# Fitting a helical minibinder to PrgE

An exposed β-strand poses a mixed chemical problem. Its backbone needs hydrogen-bond partners, but a helix lying against it has spent most of its own backbone groups internally and must rely on side chains. This site on the type III secretion system protein PrgE, from Lactococcus, combined such strands with aromatic rings, charged groups and serine-rich loops.

Target sequence: MGSYKKHEGVREKKEHKMFAEGVHEGTIKFVKLTKSSSGSDMMSLLVEGKEGEGAFYNLAFSPDNIEASEDFMNYILSSIEDNGVEIPDLDFGYNKDTAQFLKDKAVYIRIKQTTYKGKIDGKIEAFLNQEEFDDEEWDEELD

Starting binder sequence: GLTDEEALARIKPIIREYMKDSSEVPDDVKGVKDPGERERLVAEKDQHLMNVYYYAIMNVLAAR

Predicted complex (target, then binder):
Amino acid sequence: MGSYKKHEGVREKKEHKMFAEGVHEGTIKFVKLTKSSSGSDMMSLLVEGKEGEGAFYNLAFSPDNIEASEDFMNYILSSIEDNGVEIPDLDFGYNKDTAQFLKDKAVYIRIKQTTYKGKIDGKIEAFLNQEEFDDEEWDEELD
Amino acid sequence: GLTDEEALARIKPIIREYMKDSSEVPDDVKGVKDPGERERLVAEKDQHLMNVYYYAIMNVLAAR
């Protein structure tokens, strides 16, 4: 039987903050299979940055727009693959196996700060492949 | 820093406001005829509200 090891002290507090506008490396912290406010199947991803940032990305799975849902999923998967992960032969979509695969995966994201009803957020506008990320990171450094 | 009780007291009204905001249907969504695009826009609204209120709640928790 292993010995008990009490957790002592106060864990370091980290501020959760909005991503700055531009491109970032991120990690999919968790994935939830849920419903949108209108009742559509929705996969909700929390992406965390290296500096304590966080942003949700919601992917709706609509029978009226299956091709768009597949395209958005493929952008996510391409970003994961370019971060060094072999993409398995799964039925990627609104299902538990997809959510389990996506969890903890490194990605490249583009952030656009947007306003909705007077409130600002750091919206994940897109998941990027390596070429897109490198090109846009270079342009930001030239400013 | 805040105690757990103080943090919860600050978080409850944030959750209450989130639920009120999330129950509203945006005017720009009402005018969209394509059902698939309408559903995508709803998910984007949900995403925006989740982010805004996520930052607010997490900042309270970080103050503990």
């Amino acid at each position: 039987m292993g010995s008990y090891k009490k957790h002592e002290g106060v864990r370091e507090k980290k501020e959760h903050k909005m991503f700055a506008e531009g491109v970032h490396e991120g990690t999919i912290k968790f994935v939830k299979l849920t419903k949108s406010s209108s009742g559509s199947d929705m996969m909700s991803l929390l992406v965390e940055g290296k500096e304590g940032e966080g942003a949700f990305y919601n992917l709706a799975f609509s029978p009226d727009n299956i091709e768009a849902s597949e395209d958005f999923m493929n952008y996510i998967l391409s970003s994961i693959e370019d971060n060094g992960v072999e993409i398995p032969d799964l039925d990627f979509g609104y299902n538990k196996d997809t959510a389990q695969f996506l969890k903890d995966k490194a990605v490249y994201i583009r952030i656009k700060q947007t306003t909705y009803k007077g409130k600002i957020d750091g919206k994940i506008e897109a998941f990027l492949n390596q070429e897109e990320f490198d090109d846009e990171e270079w342009d930001e450094e030239l400013d | 820093g805040l105690t757990d009780e103080e943090a919860l007291a600050r978080i409850k009204p944030i959750i209450r406001e989130y639920m009120k905001d999330s129950s509203e249907v945006p005017d720009d969504v009402k005018g969209v005829k394509d059902p698939g695009e309408r559903e995508r826009l709803v998910a984007e609204k949900d995403q925006h509200l989740m982010n805004v209120y996520y930052y607010a709640i997490m900042n309270v928790l970080a103050a503990r």

The 64-residue binder met the target mainly through its second helix. All structures and binding effects here were computed, not measured. Each variant was made from and compared with the best design so far, called the parent. Changed positions always belong to the binder, and the residues they touch to the target.

## 1. R40M and Y55R

In the second helix, Arg40 rested on the target's Phe72, while Tyr55 lay against Lys17 and Met18 and hydrogen-bonded to the Gly54 backbone. The changes were predicted to boost binding, and both were kept.

Met40 settled against Asn65 and Ala68. Arg55 touched His16, Lys17 and Met18 and formed a salt bridge with Asp121, while binder His48 switched a hydrogen bond from Asp121 to target Thr114. Arginine plausibly suited this spot because its long stem could pack while its tip reached an acid, though neither change was tested alone.

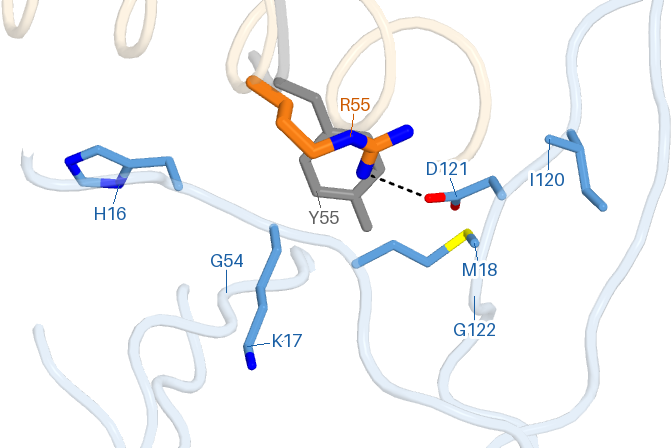
Y55R, with the old side chain in gray, the new one in orange, and target residues including His16, Lys17, Met18 and Asp121 in blue. The close-ups each come from a single predicted structure, whose polar contacts are dashed; only those that persist from model to model count as bonds in the text.

## 2. Q47K and M58T

Gln47, midway along the second helix, lay across target residues Phe56 to Asn58 and hydrogen-bonded to their backbone. Binder Met58 touched His16. Predicted affinity fell sharply, and the parent stayed.

No reliable complex emerged. Glutamine both donates and accepts hydrogen bonds, whereas lysine's charged tip only donates, so the match to the strand may have been lost.

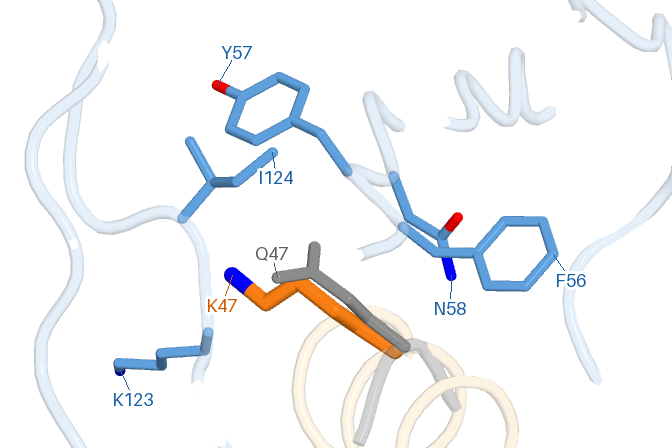
Q47K beside target Phe56, Tyr57 and Asn58.

## 3. E44K and M50G

Glu44 formed a salt bridge with the target's Lys123, and Met50 leaned on Phe56. This variant was far less likely to bind, by the model, and was dropped.

Its position on the target was uncertain. Either change could have been responsible: lysine would face a like charge, while glycine removes packing surface and tends to destabilize helices.

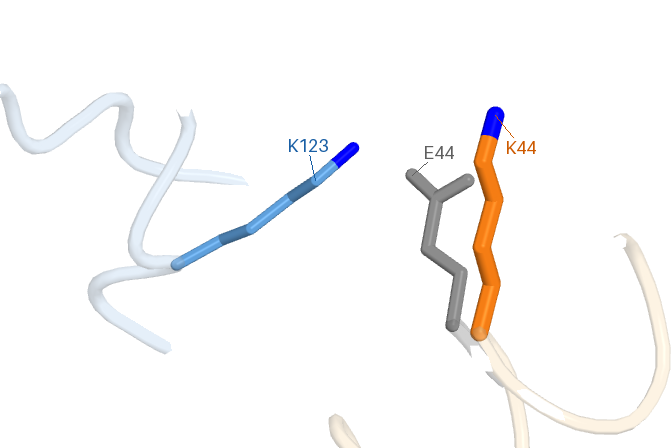
E44K near target Lys123.

## 4. E24Q, Q47F and N51S

Glu24, in the first helix, paired with the target's Lys117, and Gln47 bonded to the strand backbone. Asn51 touched Ala55 and hydrogen-bonded to Asp121 and the Phe56 backbone. The combination was expected to reduce affinity greatly and was set aside.

The binder could not be placed with confidence. Phenylalanine cannot reproduce glutamine's hydrogen bonds, making Q47F a reasonable suspect, but the result gave no separate verdict on any change.

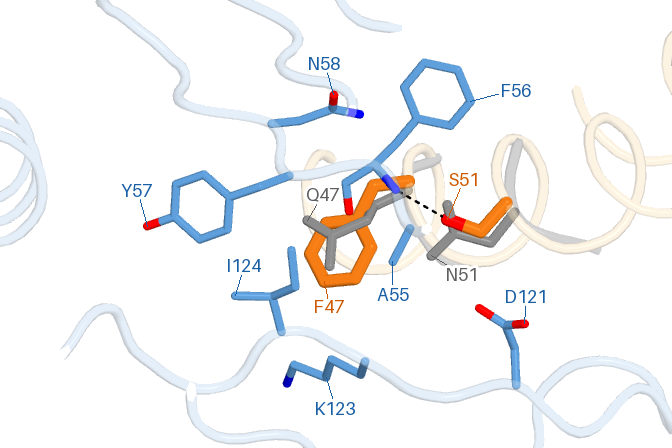
Q47F and N51S with target Ala55, Phe56, Tyr57, Asn58 and Asp121.

## 5. M40Y, H48N and V52S

Met40 touched the target's Asn65 and Ala68, and Val52 touched Lys119. His48 nestled among Thr114, Thr115, Tyr116 and Asp121, hydrogen-bonding to Thr114 and the Lys119 backbone. The changes were predicted to diminish binding and were not kept.

Tyr40 gained hydrogen bonds to Asn65 and Ser69, and Ser52 still reached Lys119, but Asn48 retained only Tyr116. Losing the histidine's close fit may have outweighed the new bonds.

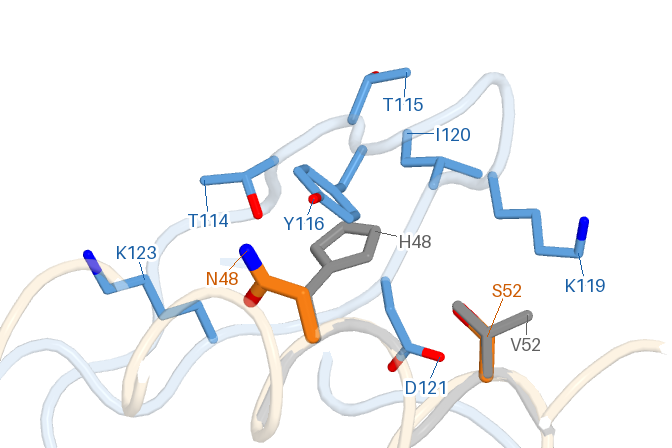
H48N and V52S among target Thr114, Tyr116, Lys119 and Asp121.

## 6. K45F and N51F

Lys45 lay against the target's Tyr116, and Asn51 bridged the Phe56 backbone and Asp121. The pair was predicted to be strongly deleterious, leaving the parent in place.

There was no trustworthy bound structure to inspect. A ring at position 51 would forfeit the backbone hydrogen bond and probably crowd the strand, although K45F may also have contributed.

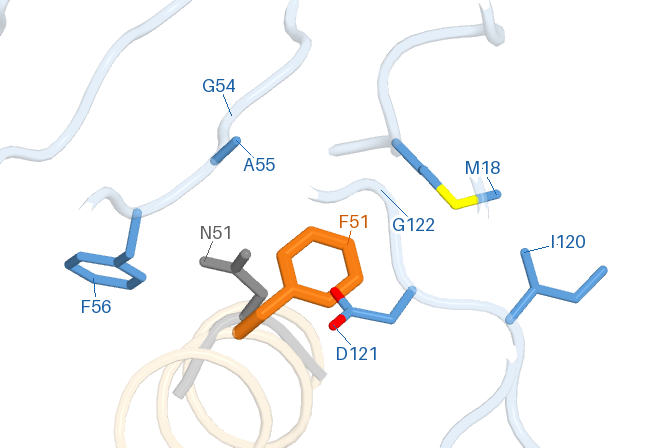
N51F near target Ala55, Phe56 and Asp121.

## 7. D21L and N51S

Asp21, in the first helix, touched the target's Lys117. Asn51 sat among Ala55, Phe56 and Asp121. Predicted affinity rose, and this variant became the parent.

Leu21 stayed on Lys117, perhaps favoring its hydrocarbon stem. Ser51 kept only the hydrogen bond to the Phe56 backbone, while binder Val52 now reached target Asp121 and binder Met40 reached target Phe72. A smaller residue may have let the helix seat better, though the credit could not be divided. N51S had also appeared in variant 4, showing how a tolerable change can be hidden by its companions.

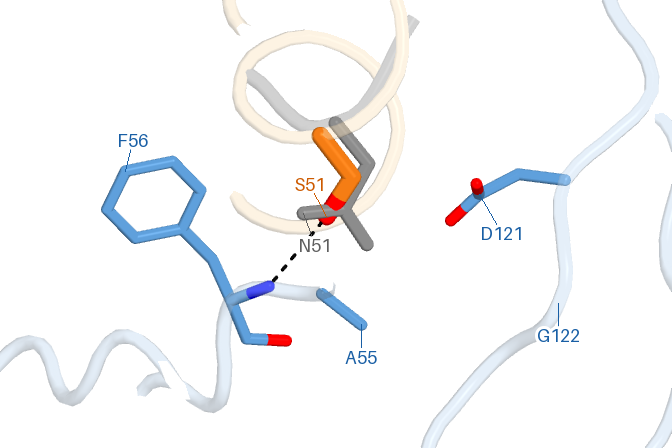
N51S with target Ala55, Phe56, Asp121 and Gly122.

## 8. S51N and M58W

Ser51 bonded to the target's Phe56 backbone, and Met58, near the end of the second helix, rested on His16. The changes were predicted to diminish binding greatly, and neither was retained.

Asn51 recovered its former contacts, and Trp58 touched Glu15 and His16 and bonded to the Lys14 backbone. Elsewhere, binder Leu21, Met40 and His48 each lost some packing. The extra bulk may have shifted the binder, so that local gains came at a distant cost.

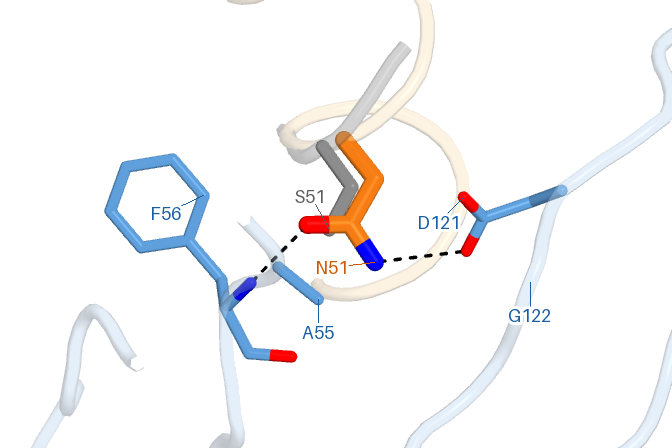
S51N beside target Ala55, Phe56 and Asp121.

## 9. K45R and Y54R

Lys45 touched the target's Tyr116, while Tyr54 covered Leu46 and Phe56. By the model, the variant was much less likely to bind, so the parent stood.

No convincing arrangement of the two proteins was found. K45R is chemically mild, so suspicion fell more on exchanging an aromatic ring for a charge over a hydrophobic patch.

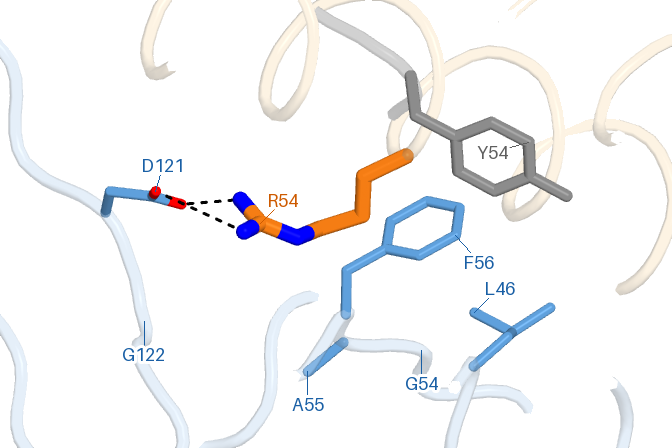
Y54R near target Leu46, Gly54 and Phe56.

## 10. V42A and A62P

Val42 only grazed target residues Ser36 to Ser38, and Ala62 brushed Lys13, Lys14 and His16. The pair was expected to reduce affinity and was discarded.

Neither new residue held a lasting contact, and binder Gln47 lost its bond to the target's Phe56 backbone. Proline may have disturbed the end of the helix, or valine's light contact may have helped position it.

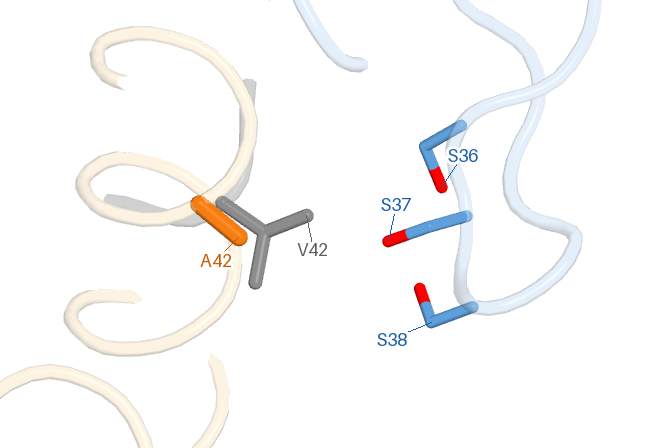
V42A with target Ser36, Ser37 and Ser38.

## 11. V42K and R55M

Val42 sat at the edge of the target's serine loop. Arg55 lay along His16 to Met18 and paired with Asp121. Predicted affinity fell, and the parent was unchanged.

Lys42 scarcely reached Ser37. Met55 touched His16, Lys17 and Gly54 but could form no salt bridge, and binder Asp46 lost its hydrogen bonds to target Ser37. Either polar loss could explain the decline.

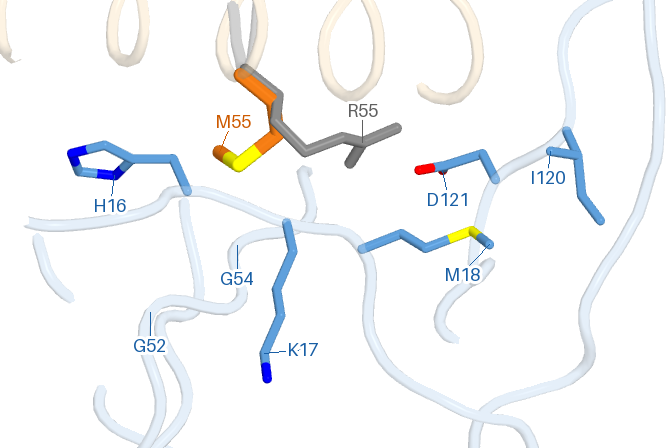
R55M among target His16, Lys17, Met18, Gly54 and Asp121.

## 12. Q47I and Y54V

Gln47 bonded to the backbone of target Phe56 and Asn58, and Tyr54 lay over Leu46 and Phe56. These changes were predicted to be highly deleterious and were not carried forward.

The model gave no dependable complex. Isoleucine has no polar tip, valine covers less surface than tyrosine, and both are β-branched residues that favor strands over helices; any of these could have mattered.

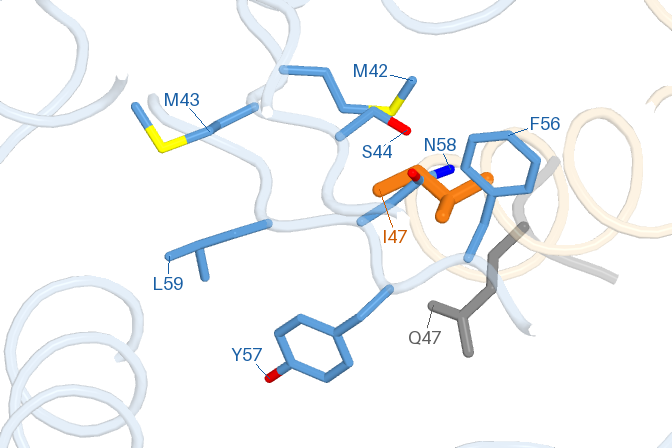
Q47I, with the variant laid onto the parent's pose, near target Met42, Phe56, Tyr57 and Asn58.

## 13. L21E and M58L

Leu21 touched the target's Lys117, and Met58 touched His16. The pair was predicted to be roughly neutral, so the parent was retained.

Glu21 stayed on Lys117, added a backbone hydrogen bond to it and formed a salt bridge with Lys119. Leu58 kept the His16 contact. Exposed salt bridges often barely repay the cost of displacing water, which may explain the lack of gain, though the changes could also have offset each other.

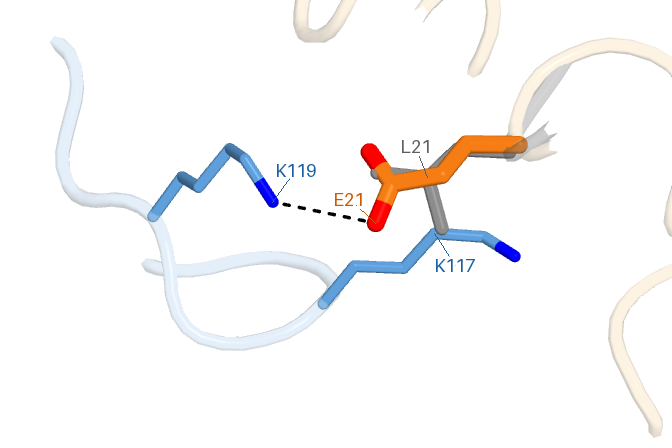
L21E beside target Lys117 and Lys119.

## 14. Q47M and S51Y

Gln47 and Ser51, one helical turn apart, both hydrogen-bonded to the target's Phe56 backbone. Predicted affinity dropped steeply, and the variant was rejected.

Its bound position remained unresolved. Methionine approximates glutamine's size without its amide, and tyrosine was probably too large for the serine's place. As in variant 6, a ring at position 51 accompanied a large predicted loss.

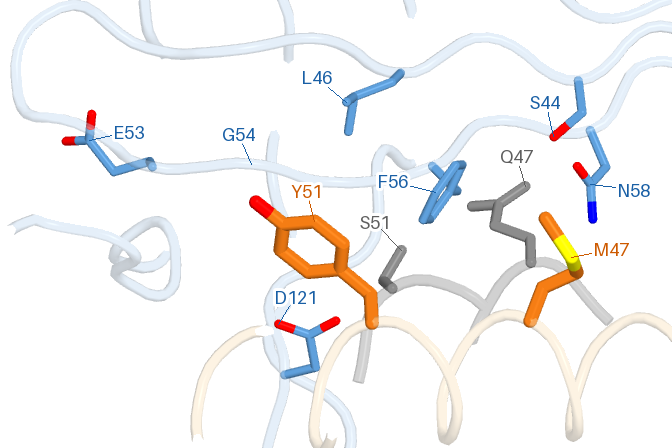
Q47M and S51Y near target Leu46, Phe56, Asn58 and Asp121.

## 15. D46H and R55N

Asp46 hydrogen-bonded to the side chain and backbone of target Ser37. Arg55 spanned His16 to Met18 and reached Asp121. The changes were expected to reduce affinity substantially, and the parent stayed.

His46 touched Ser37 without bonding to it. Asn55 hydrogen-bonded to His16, Asp121 and the Gly54 backbone, but gave up the salt bridge and the packing against Lys17 and Met18. Those new bonds apparently could not make up for the combined losses.

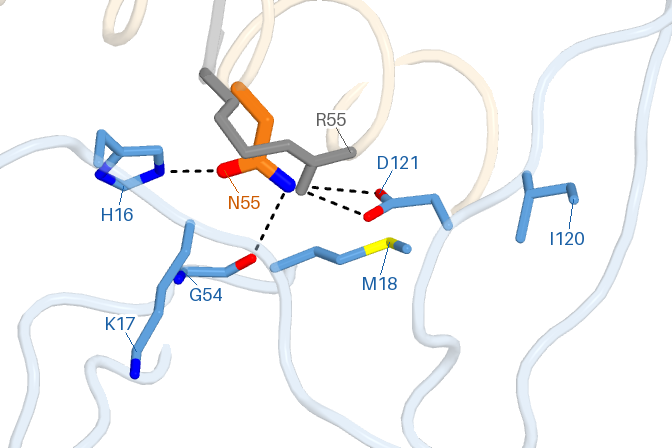
R55N with target His16, Lys17, Met18, Gly54 and Asp121.

## 16. G36E and H48M

Gly36, near the start of the second helix, skimmed a target loop at Asp64 and Asn65. His48 fitted against the segment from Thr114 to Asp121, bonding to Thr114 and the Lys119 backbone. The model rated this variant far less likely to bind, and it was dropped.

Glu36 hydrogen-bonded to Asn65, but binder Pro35 lost contact with target Asp64. Met48 preserved much of histidine's packing without its hydrogen bonds, suggesting that filling this space was not enough. G36E could also have carried a cost.

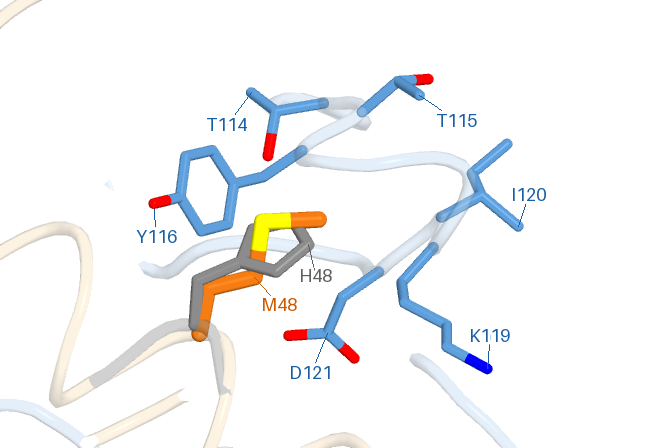
H48M among target Thr114, Thr115, Tyr116, Lys119 and Asp121.

## 17. A9E, P26L and D34S

Pro26, in the first helix, touched the target's Tyr116. Ala9 in that helix and Asp34 in the connecting loop had no persistent partners. The changes were predicted to be beneficial, and all three were kept.

Leu26 lay against Ser37 and Ser38, while Glu9 and Ser34 stayed clear of the interface. Binder Glu24 gained packing on target Lys117, binder Val25 reached target Ser37, and binder Asp28 hydrogen-bonded to target Tyr116. Removing proline may have let this stretch reshape against the target, although indirect effects of the other changes could not be excluded.

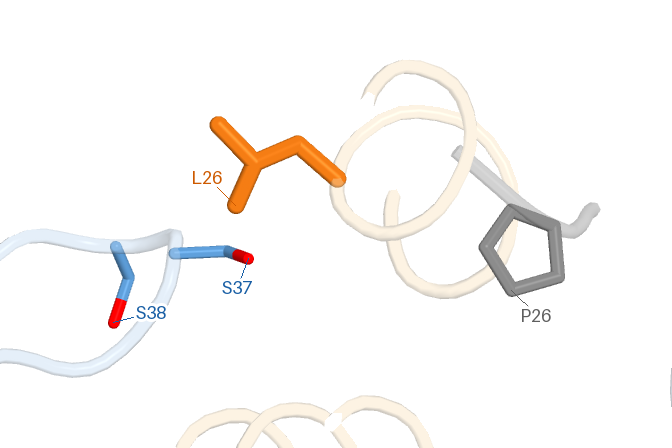
P26L, with the old binder laid onto the new pose, beside target Ser37 and Ser38.

## The resulting design and its lessons

Variant 17 was the best overall, carrying A9E, D21L, P26L, D34S, R40M, N51S and Y55R. Its interface was confidently modelled, and it was predicted to bind far better than the starting design.

Final binder sequence: GLTDEEALERIKPIIREYMKLSSEVLDDVKGVKSPGEREMLVAEKDQHLMSVYYRAIMNVLAAR

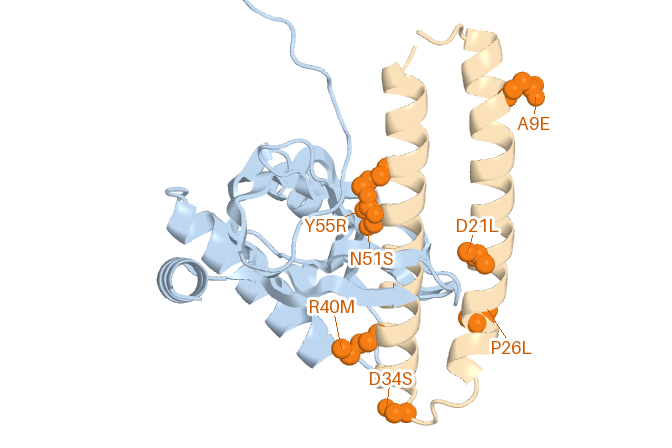
The final complex, with the target in pale blue, the binder in pale orange, and side chains that differ from the start as orange spheres.

The predictions favored a helix with well-fitted polar side chains at its center: Gln47 and a small Ser51 for the target's strand backbone, His48 for target Thr114 and the Lys119 backbone, and Asp46 for target Ser37. Around these, they favored hydrophobic cover from Met50 and Tyr54 over target Phe56, and complementary charges, with Glu44 facing target Lys123 and Arg55 facing target Asp121. The first helix added support, with Leu26 at the target's serine loop and acidic residues near target Lys117. Binder positions 21 and 58 appeared to allow some variation.

Because changes always came in groups, each single-position preference remains an inference. With that caution, the predictions argued against replacing the binder's Gln47 or His48, putting large rings at positions 51 or 58, removing the hydrophobic cover, or giving up the charge pairs at positions 44 and 55.